The target is a DUF6306 domain-containing protein from an unclassified Bradyrhizobium. Its binding site lies mostly on helices and mixes hydrophobic side chains with charged and polar ones.

Target sequence: MGNTELQQPTNLGDTVHDYSSPACWMHEVDPGYLGYWSREEVLVFLKSLLEQERGGTKAFANIGQAANLKIADLILGSELDQGEICVLLQKEIAMRGGAVAVPRKRLTNEHRTKCSLEHAIASATANQTELVQAIEQAVSNIFDAELSSHLNRMLHLHRKQLVRIKTLFT

The starting design, a 67-residue minibinder: MSFTLRDLKELAVKFIDDEEFSIAAYMLLKRGEGVLYEFSKMSEKERDEFIKEVLEELREKGFIAPD

Folding the sequences together gives this model.
């Protein structure tokens, strides 16, 4: 607390008092001034998140390939959720003028090593846990209310995926 | 005769890696509620032709890897 008697506290009282006008003032203010991420910072986050979500599509595909048919069928819903999220992120990046990286194709000489079901489950769990943490840490930095709403929905979906993995495999 | 999401996966992986199925499936299903029903009415050749057309579009738009 800067309690200096030489600098009158009344100047501290000249803070923004008129809450009835914040909307007009905010129309002229860069979100970064309010502590939110800039457009560029949002794009860096969305592109990083897209790559992690693409990792999620691979993780659930690996579970579907390694699991028995009954479990693989139950996982199809989780695969579809990952696809939805990837498509949404690509649209959000493009909307803000960002370039969307083209998905990597498996190289012809790359050998796809089948992973064990246990390894596939661990990989998916780690991926989804990291996604939850990344979104939780980011969402308060998002000025755009619609994007913030999308991120909260994705957060909920990833939490559901973790519960689903636990329910199916423990 | 029904056409399930499992049937869609078996169809799609003829033409794409299974890692890309989730994106392709979502884009197909969001076209409308009746997409799986429409597949159920198609012959095998009609299904193959239809899905190849959709997958080509998705490649051009950058949702799945190019050929």

All structures and outcomes here are computed, with binding judged from modelled complexes rather than measured. Each step mutates the best binder so far, called the parent sequence, and is compared with it.

## Step 1: L29V

Does predicted binding go down after the L29V mutation? Yes, it drops sharply. L29, on the binder's second helix, packs against target L80, whereas V29 makes no lasting contact. Valine is also hydrophobic but is shorter, so reach probably matters here. The parent sequence stays.

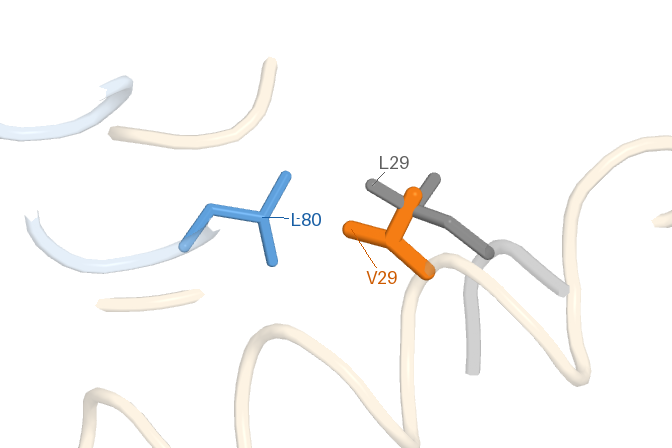
L29V beside target L80, with the old side chain in gray, the new one in orange and target residues in blue. In every panel, a dashed line is a polar contact in that particular model; a bond that most other predictions lack is treated as absent in the text.

## Step 2: A12L

If we introduce A12L, should we expect the binder to improve? Yes, an improvement is predicted. Neither residue at this first-helix position holds a contact with the target, but binder F21 now packs against target E79. The leucine may act indirectly, by adjusting how the binder's helices sit together. A12L joins the parent sequence.

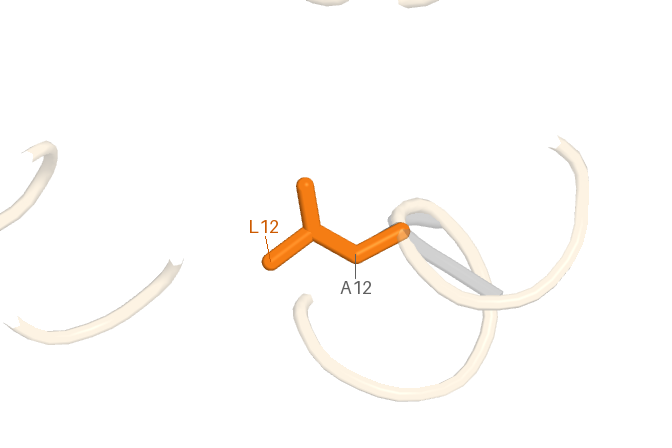
A12L, with no target residue near enough to draw.

## Step 3: A25K and R59W

Is the variant with A25K and R59W better, worse or tied? It is predicted to be far worse, and no reliable bound arrangement emerges. Binder A25, on the second helix, only grazes target L80, while R59, on the fourth, has no regular contact. A long, charged lysine may fit poorly beside that leucine, but the tryptophan could also be responsible. Neither mutation is kept.

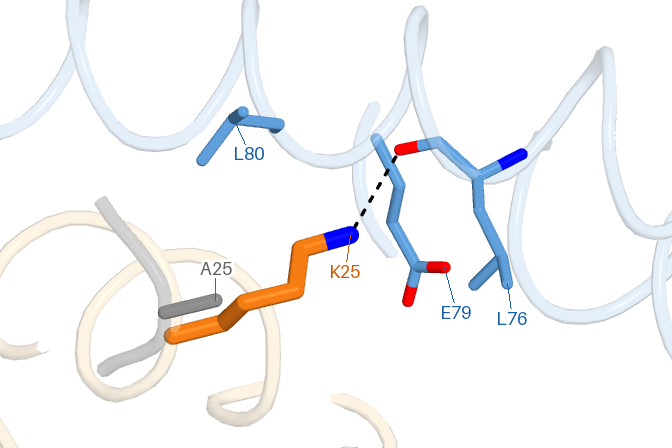
A25K with target L76, E79 and L80.

## Step 4: R6H

Does R6H lower predicted binding? No, it stays about level. On the binder's first helix, R6 forms a salt bridge with target D73 and leans on L76. H6 instead hydrogen-bonds to D73 and packs against it, which suggests that a polar partner can stand in for the full charge. The parent sequence keeps R6.

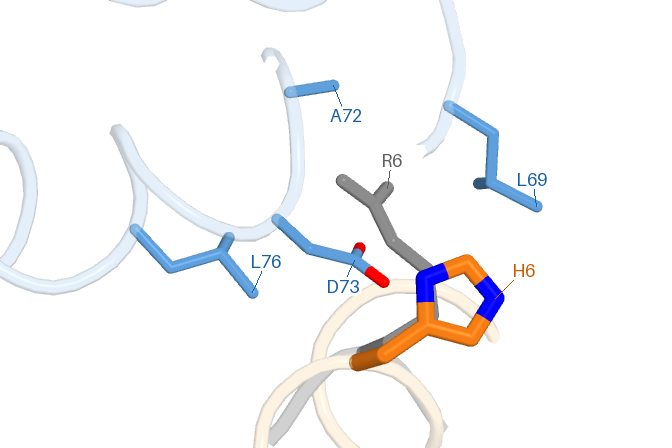
R6H with target L69, A72, D73 and L76.

## Step 5: L12A and M27Q

Should we expect L12A together with M27Q to help? No, expect a steep decline, with no trustworthy model of the complex. L12A undoes the earlier gain at a position without direct contact. M27Q replaces a second-helix methionine resting on target V87 with a polar amide. Since the starting design docks with A12, the glutamine is the likelier cause of the lost docking, though both mutations may add to the decline. Both are discarded.

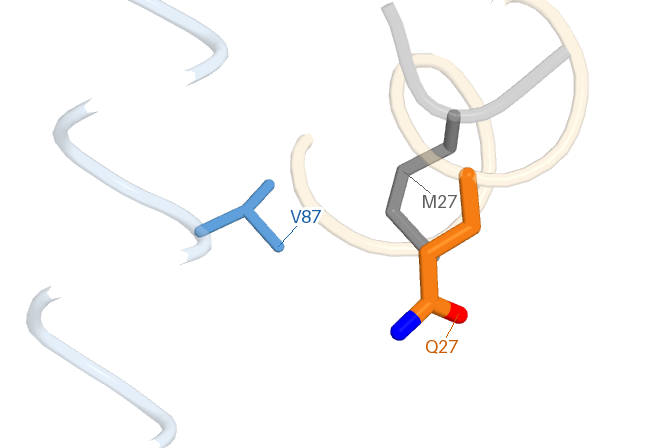
M27Q beside target V87.

## Step 6: V13S and R47Q

How does the variant with V13S and R47Q compare: better, worse or tied? Better, according to the prediction. These positions, on the binder's first and fourth helices, have no stable contact with the target before or after.

The interface shifts elsewhere. Binder D18 gains packing on target A61, I23 gains it on V87, and F63 forms a backbone hydrogen bond to Q90. Meanwhile, binder R6, E19 and S22 lose their packing on target L76, K58 and E79, respectively. A small change in how the binder sits could explain this, but neither mutation can be credited alone. Both enter the parent sequence.

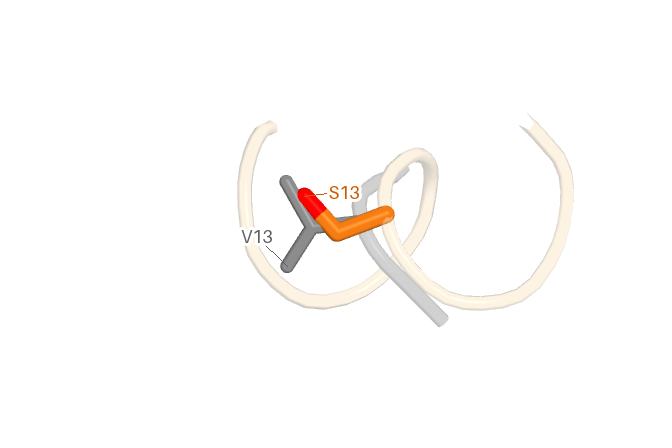
V13S, with no target residue within drawing range.

## Step 7: L29V and K61E

After L29V and K61E, does modelled binding go down? Yes, it does. V29 only brushes target L80, where the leucine packs against it, and binder position 61, on the fourth helix, stays off the interface. Binder S22 gains a hydrogen bond to the backbone of target E79, while F63 loses its bond to Q90. The decline agrees with L29V on its own, though the charge reversal may also play a part. The parent sequence is unchanged.

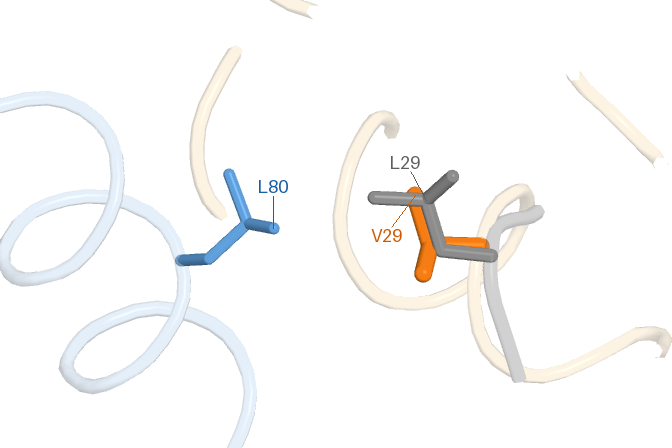
L29V next to target L80.

## Step 8: S22R

Would S22R be expected to improve the binder? No, a decline is predicted. S22, on the binder's second helix, lightly touches target T57, E79, L80, Q82 and G83. The arginine hydrogen-bonds to T57, Q82 and the backbone of E53, and packs against T57, E79 and Q82. Binder E19 also reaches target P103, but F21 loses its packing on E79.

Despite its new bonds, the long side chain may crowd this spot and unsettle its neighbours. The serine stays.

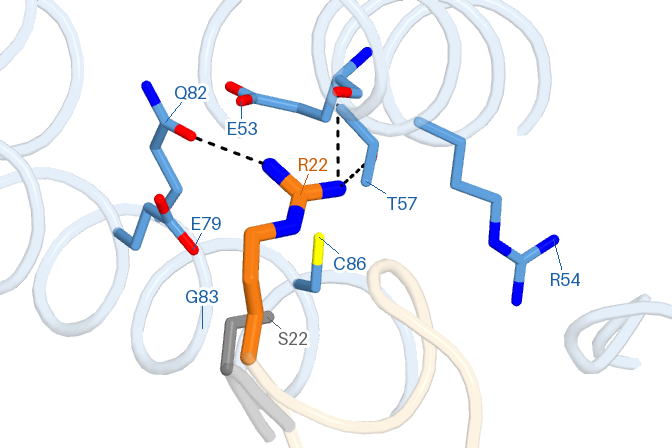
S22R among target E53, R54, T57, E79, Q82, G83 and C86.

## Step 9: L5R

Is L5R a gain, a loss or a tie? It is a predicted tie. Leucine and arginine at this first-helix position both pack against target L76 and L80. The hydrocarbon stretch of arginine can plausibly cover these leucines while its charged tip stays in water. The parent sequence retains L5.

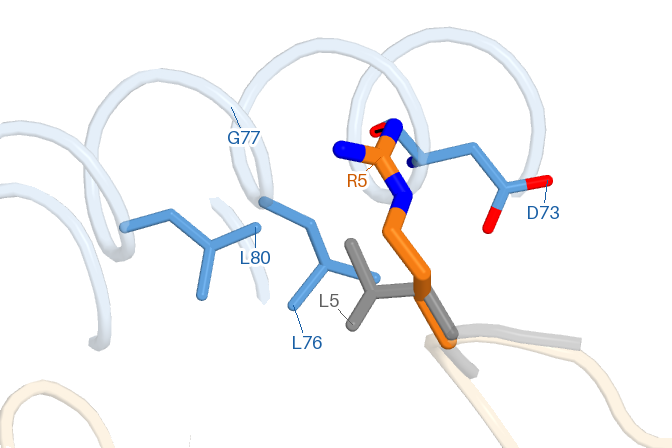
L5R with target D73, L76, G77 and L80.

## Step 10: S22L

Does S22L weaken predicted binding? Yes, by a wide margin. The serine's light touches give way to leucine packing on target T57. Binder E19 gains a salt bridge to target R106, but K9 loses its salt bridge to E79, F21 its packing on E79, and I23 its packing on V87.

Since both a charged and a hydrophobic replacement fare worse, size looks like the shared problem at position 22. The mutation is dropped.

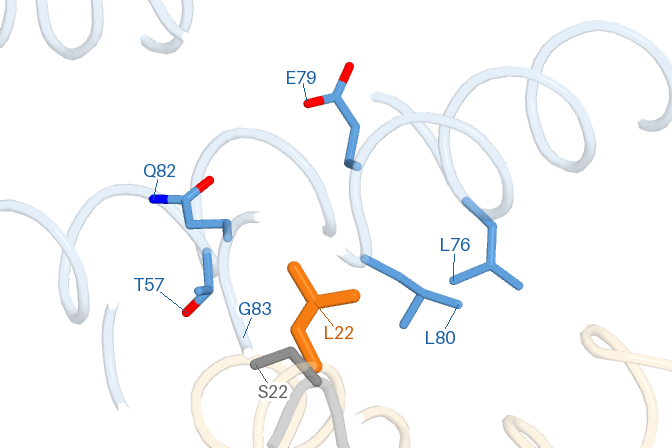
S22L among target T57, L76, E79, L80, Q82 and G83.

## Step 11: M1G and I51V

If we introduce M1G and I51V, should the binder improve? No, expect little change. Both shorten side chains, one at the binder's N-terminus and one on its fourth helix, and neither position engages the target before or after. The pair is not carried forward.

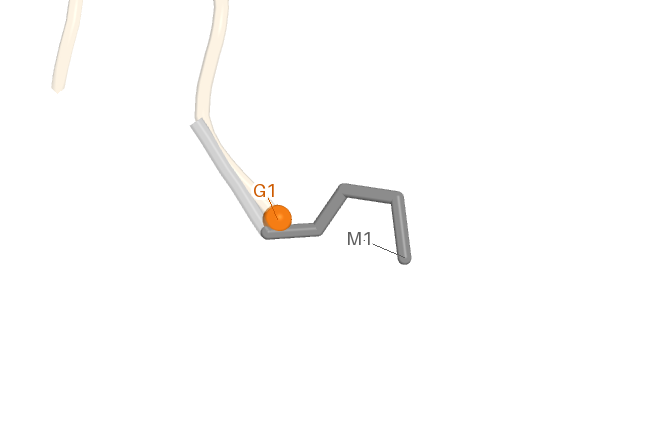
M1G, with no target residue close enough to show.

## Step 12: E60K

Does E60K come out ahead, behind or level? About level in the prediction. The mutation reverses a charge on the binder's fourth helix, but neither side chain has a persistent target partner, which probably explains the indifference. E60 remains.

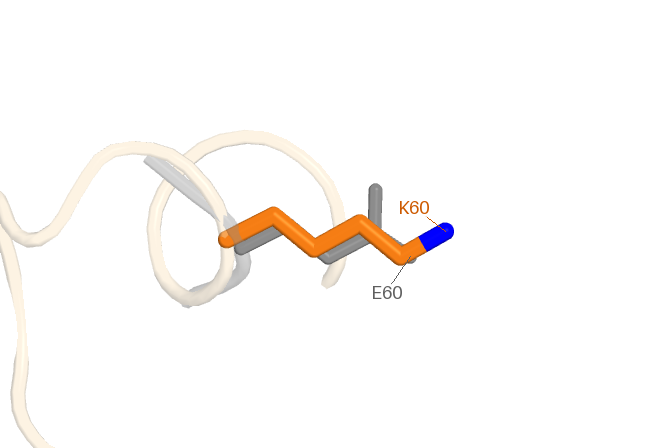
E60K, with no target residue nearby to draw.

## Step 13: F39L

Does computed binding fall after F39L? No, it holds roughly steady. Position 39, on the binder's third helix, makes no sustained target contact with either hydrophobic residue. Elsewhere, binder D18 gains a hydrogen bond to target Q65 and E19 packs on P103, without a clear benefit. The parent sequence stays.

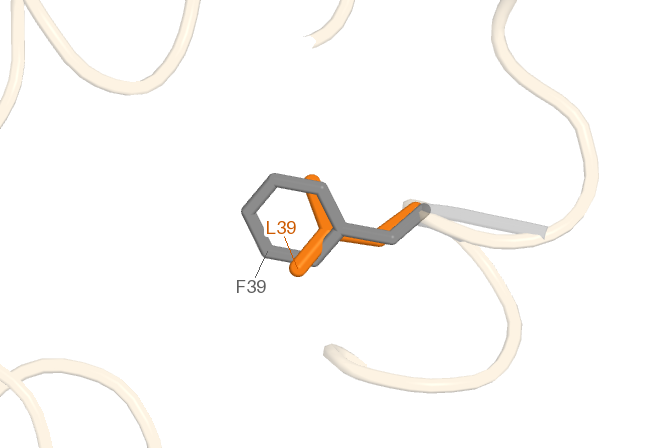
F39L, with no target residue in range to show.

## Step 14: Y26Q

Should we expect an improvement from Y26Q? No, a large decline is predicted. Y26, on the binder's second helix, lies across target G83, E84 and V87. Glycine has no side chain, so it leaves room for a broad ring. Q26 still touches G83 and E84, packs on L80 and hydrogen-bonds to its backbone, but it gives up V87.

Binder F21 and S22 gain packing on target L80 and E79, respectively, while L5 and K9 come off L76 and L29 comes off L80. The ring therefore seems to help seat the wider interface. Y26 is retained.

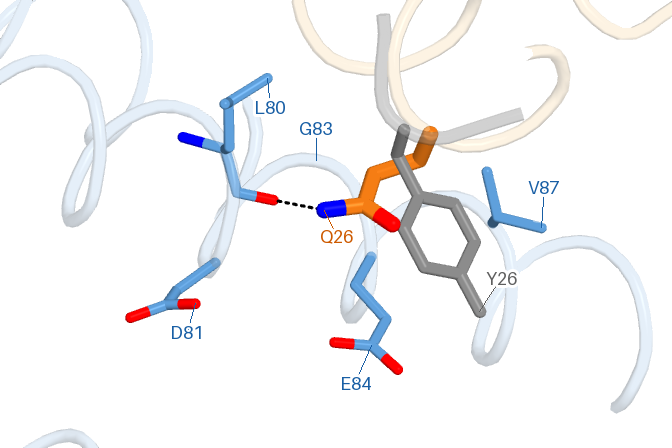
Y26Q with target L80, D81, G83, E84 and V87.

## Step 15: I23Q

Is I23Q better, worse or much the same? It is modelled as far worse. I23, on the binder's second helix, packs against target C86 and V87. Glutamine keeps both contacts and adds G83, but a polar amide is probably a poor match for this nonpolar patch.

Among other shifts, binder D18 trades packing on target A61 for a hydrogen bond to Q65, and F63 loses its backbone bond to Q90. Even moving binder K30 away from the like-charged target K91 does not make up the loss. The isoleucine stays.

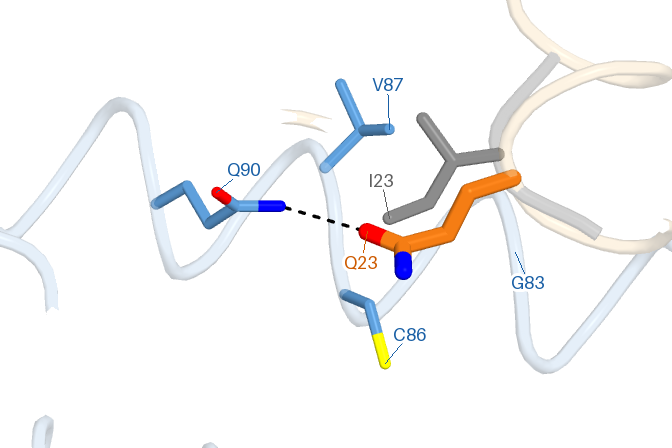
I23Q with target G83, C86, V87 and Q90.

## Step 16: L29V and D67N

Do L29V and D67N together reduce predicted binding? Yes, it declines. Shortening binder L29 removes its packing on target L80, while N67, at the binder's C-terminus, makes a hydrogen bond to target K105 that the aspartate lacks. Binder S22 gains a bond to the backbone of target E79, and F63 loses its bond to Q90. Every variant carrying L29V falls behind, so valine is the likely liability, and the effect of D67N alone is unknown. Neither is adopted.

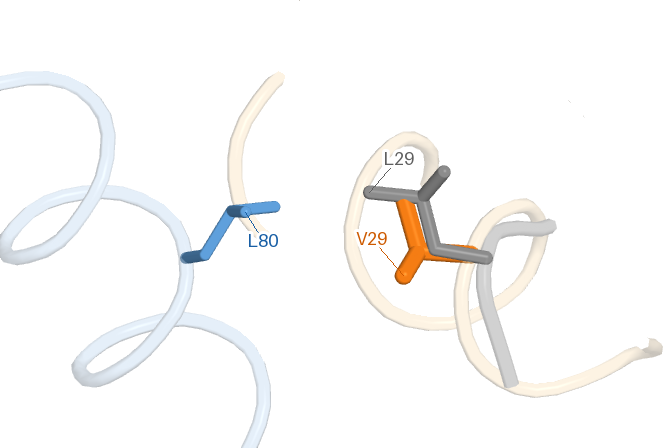
L29V alongside target L80.

## What this target wants

The best design carries A12L, V13S and R47Q. It is predicted to bind far better than the start, with a confidently modelled interface, although none of these mutations makes steady contact with the target.

Final sequence: MSFTLRDLKELLSKFIDDEEFSIAAYMLLKRGEGVLYEFSKMSEKEQDEFIKEVLEELREKGFIAPD

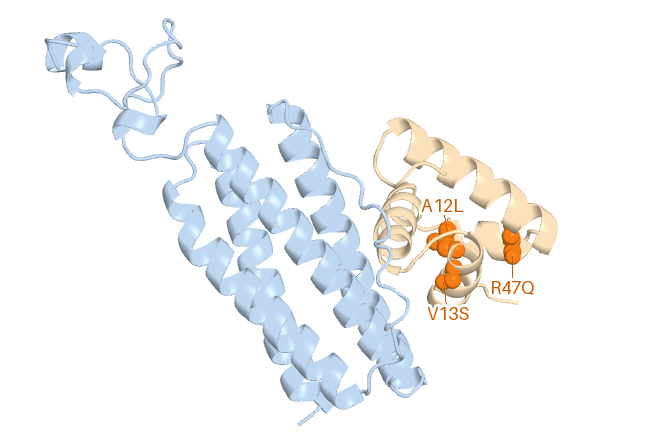
The final complex, with the target in pale blue, the binder in pale orange and side chains that differ from the start as orange spheres.

The predictions favor a largely hydrophobic face on the binder's second helix: aromatic Y26 over target G83, E84 and V87, nonpolar I23 on C86 and V87, and the full reach of L29 to L80. With less certainty, they favor M27 on V87 and a small residue at position 25. Binder F21 packs on target L76 and E79, and F63 meets V87, Q90 and K91, though neither is tested by mutation.

On the first helix, binder K9 pairs with target E79. Position 5 accepts leucine or arginine against target L76 and L80, and position 6 accepts arginine or histidine as a partner for D73.

The predictions argue against enlarging binder S22, shortening L29, or putting glutamine at positions 23, 26 and probably 27. On this surface, extra hydrogen bonds are not expected to make up for disturbed packing.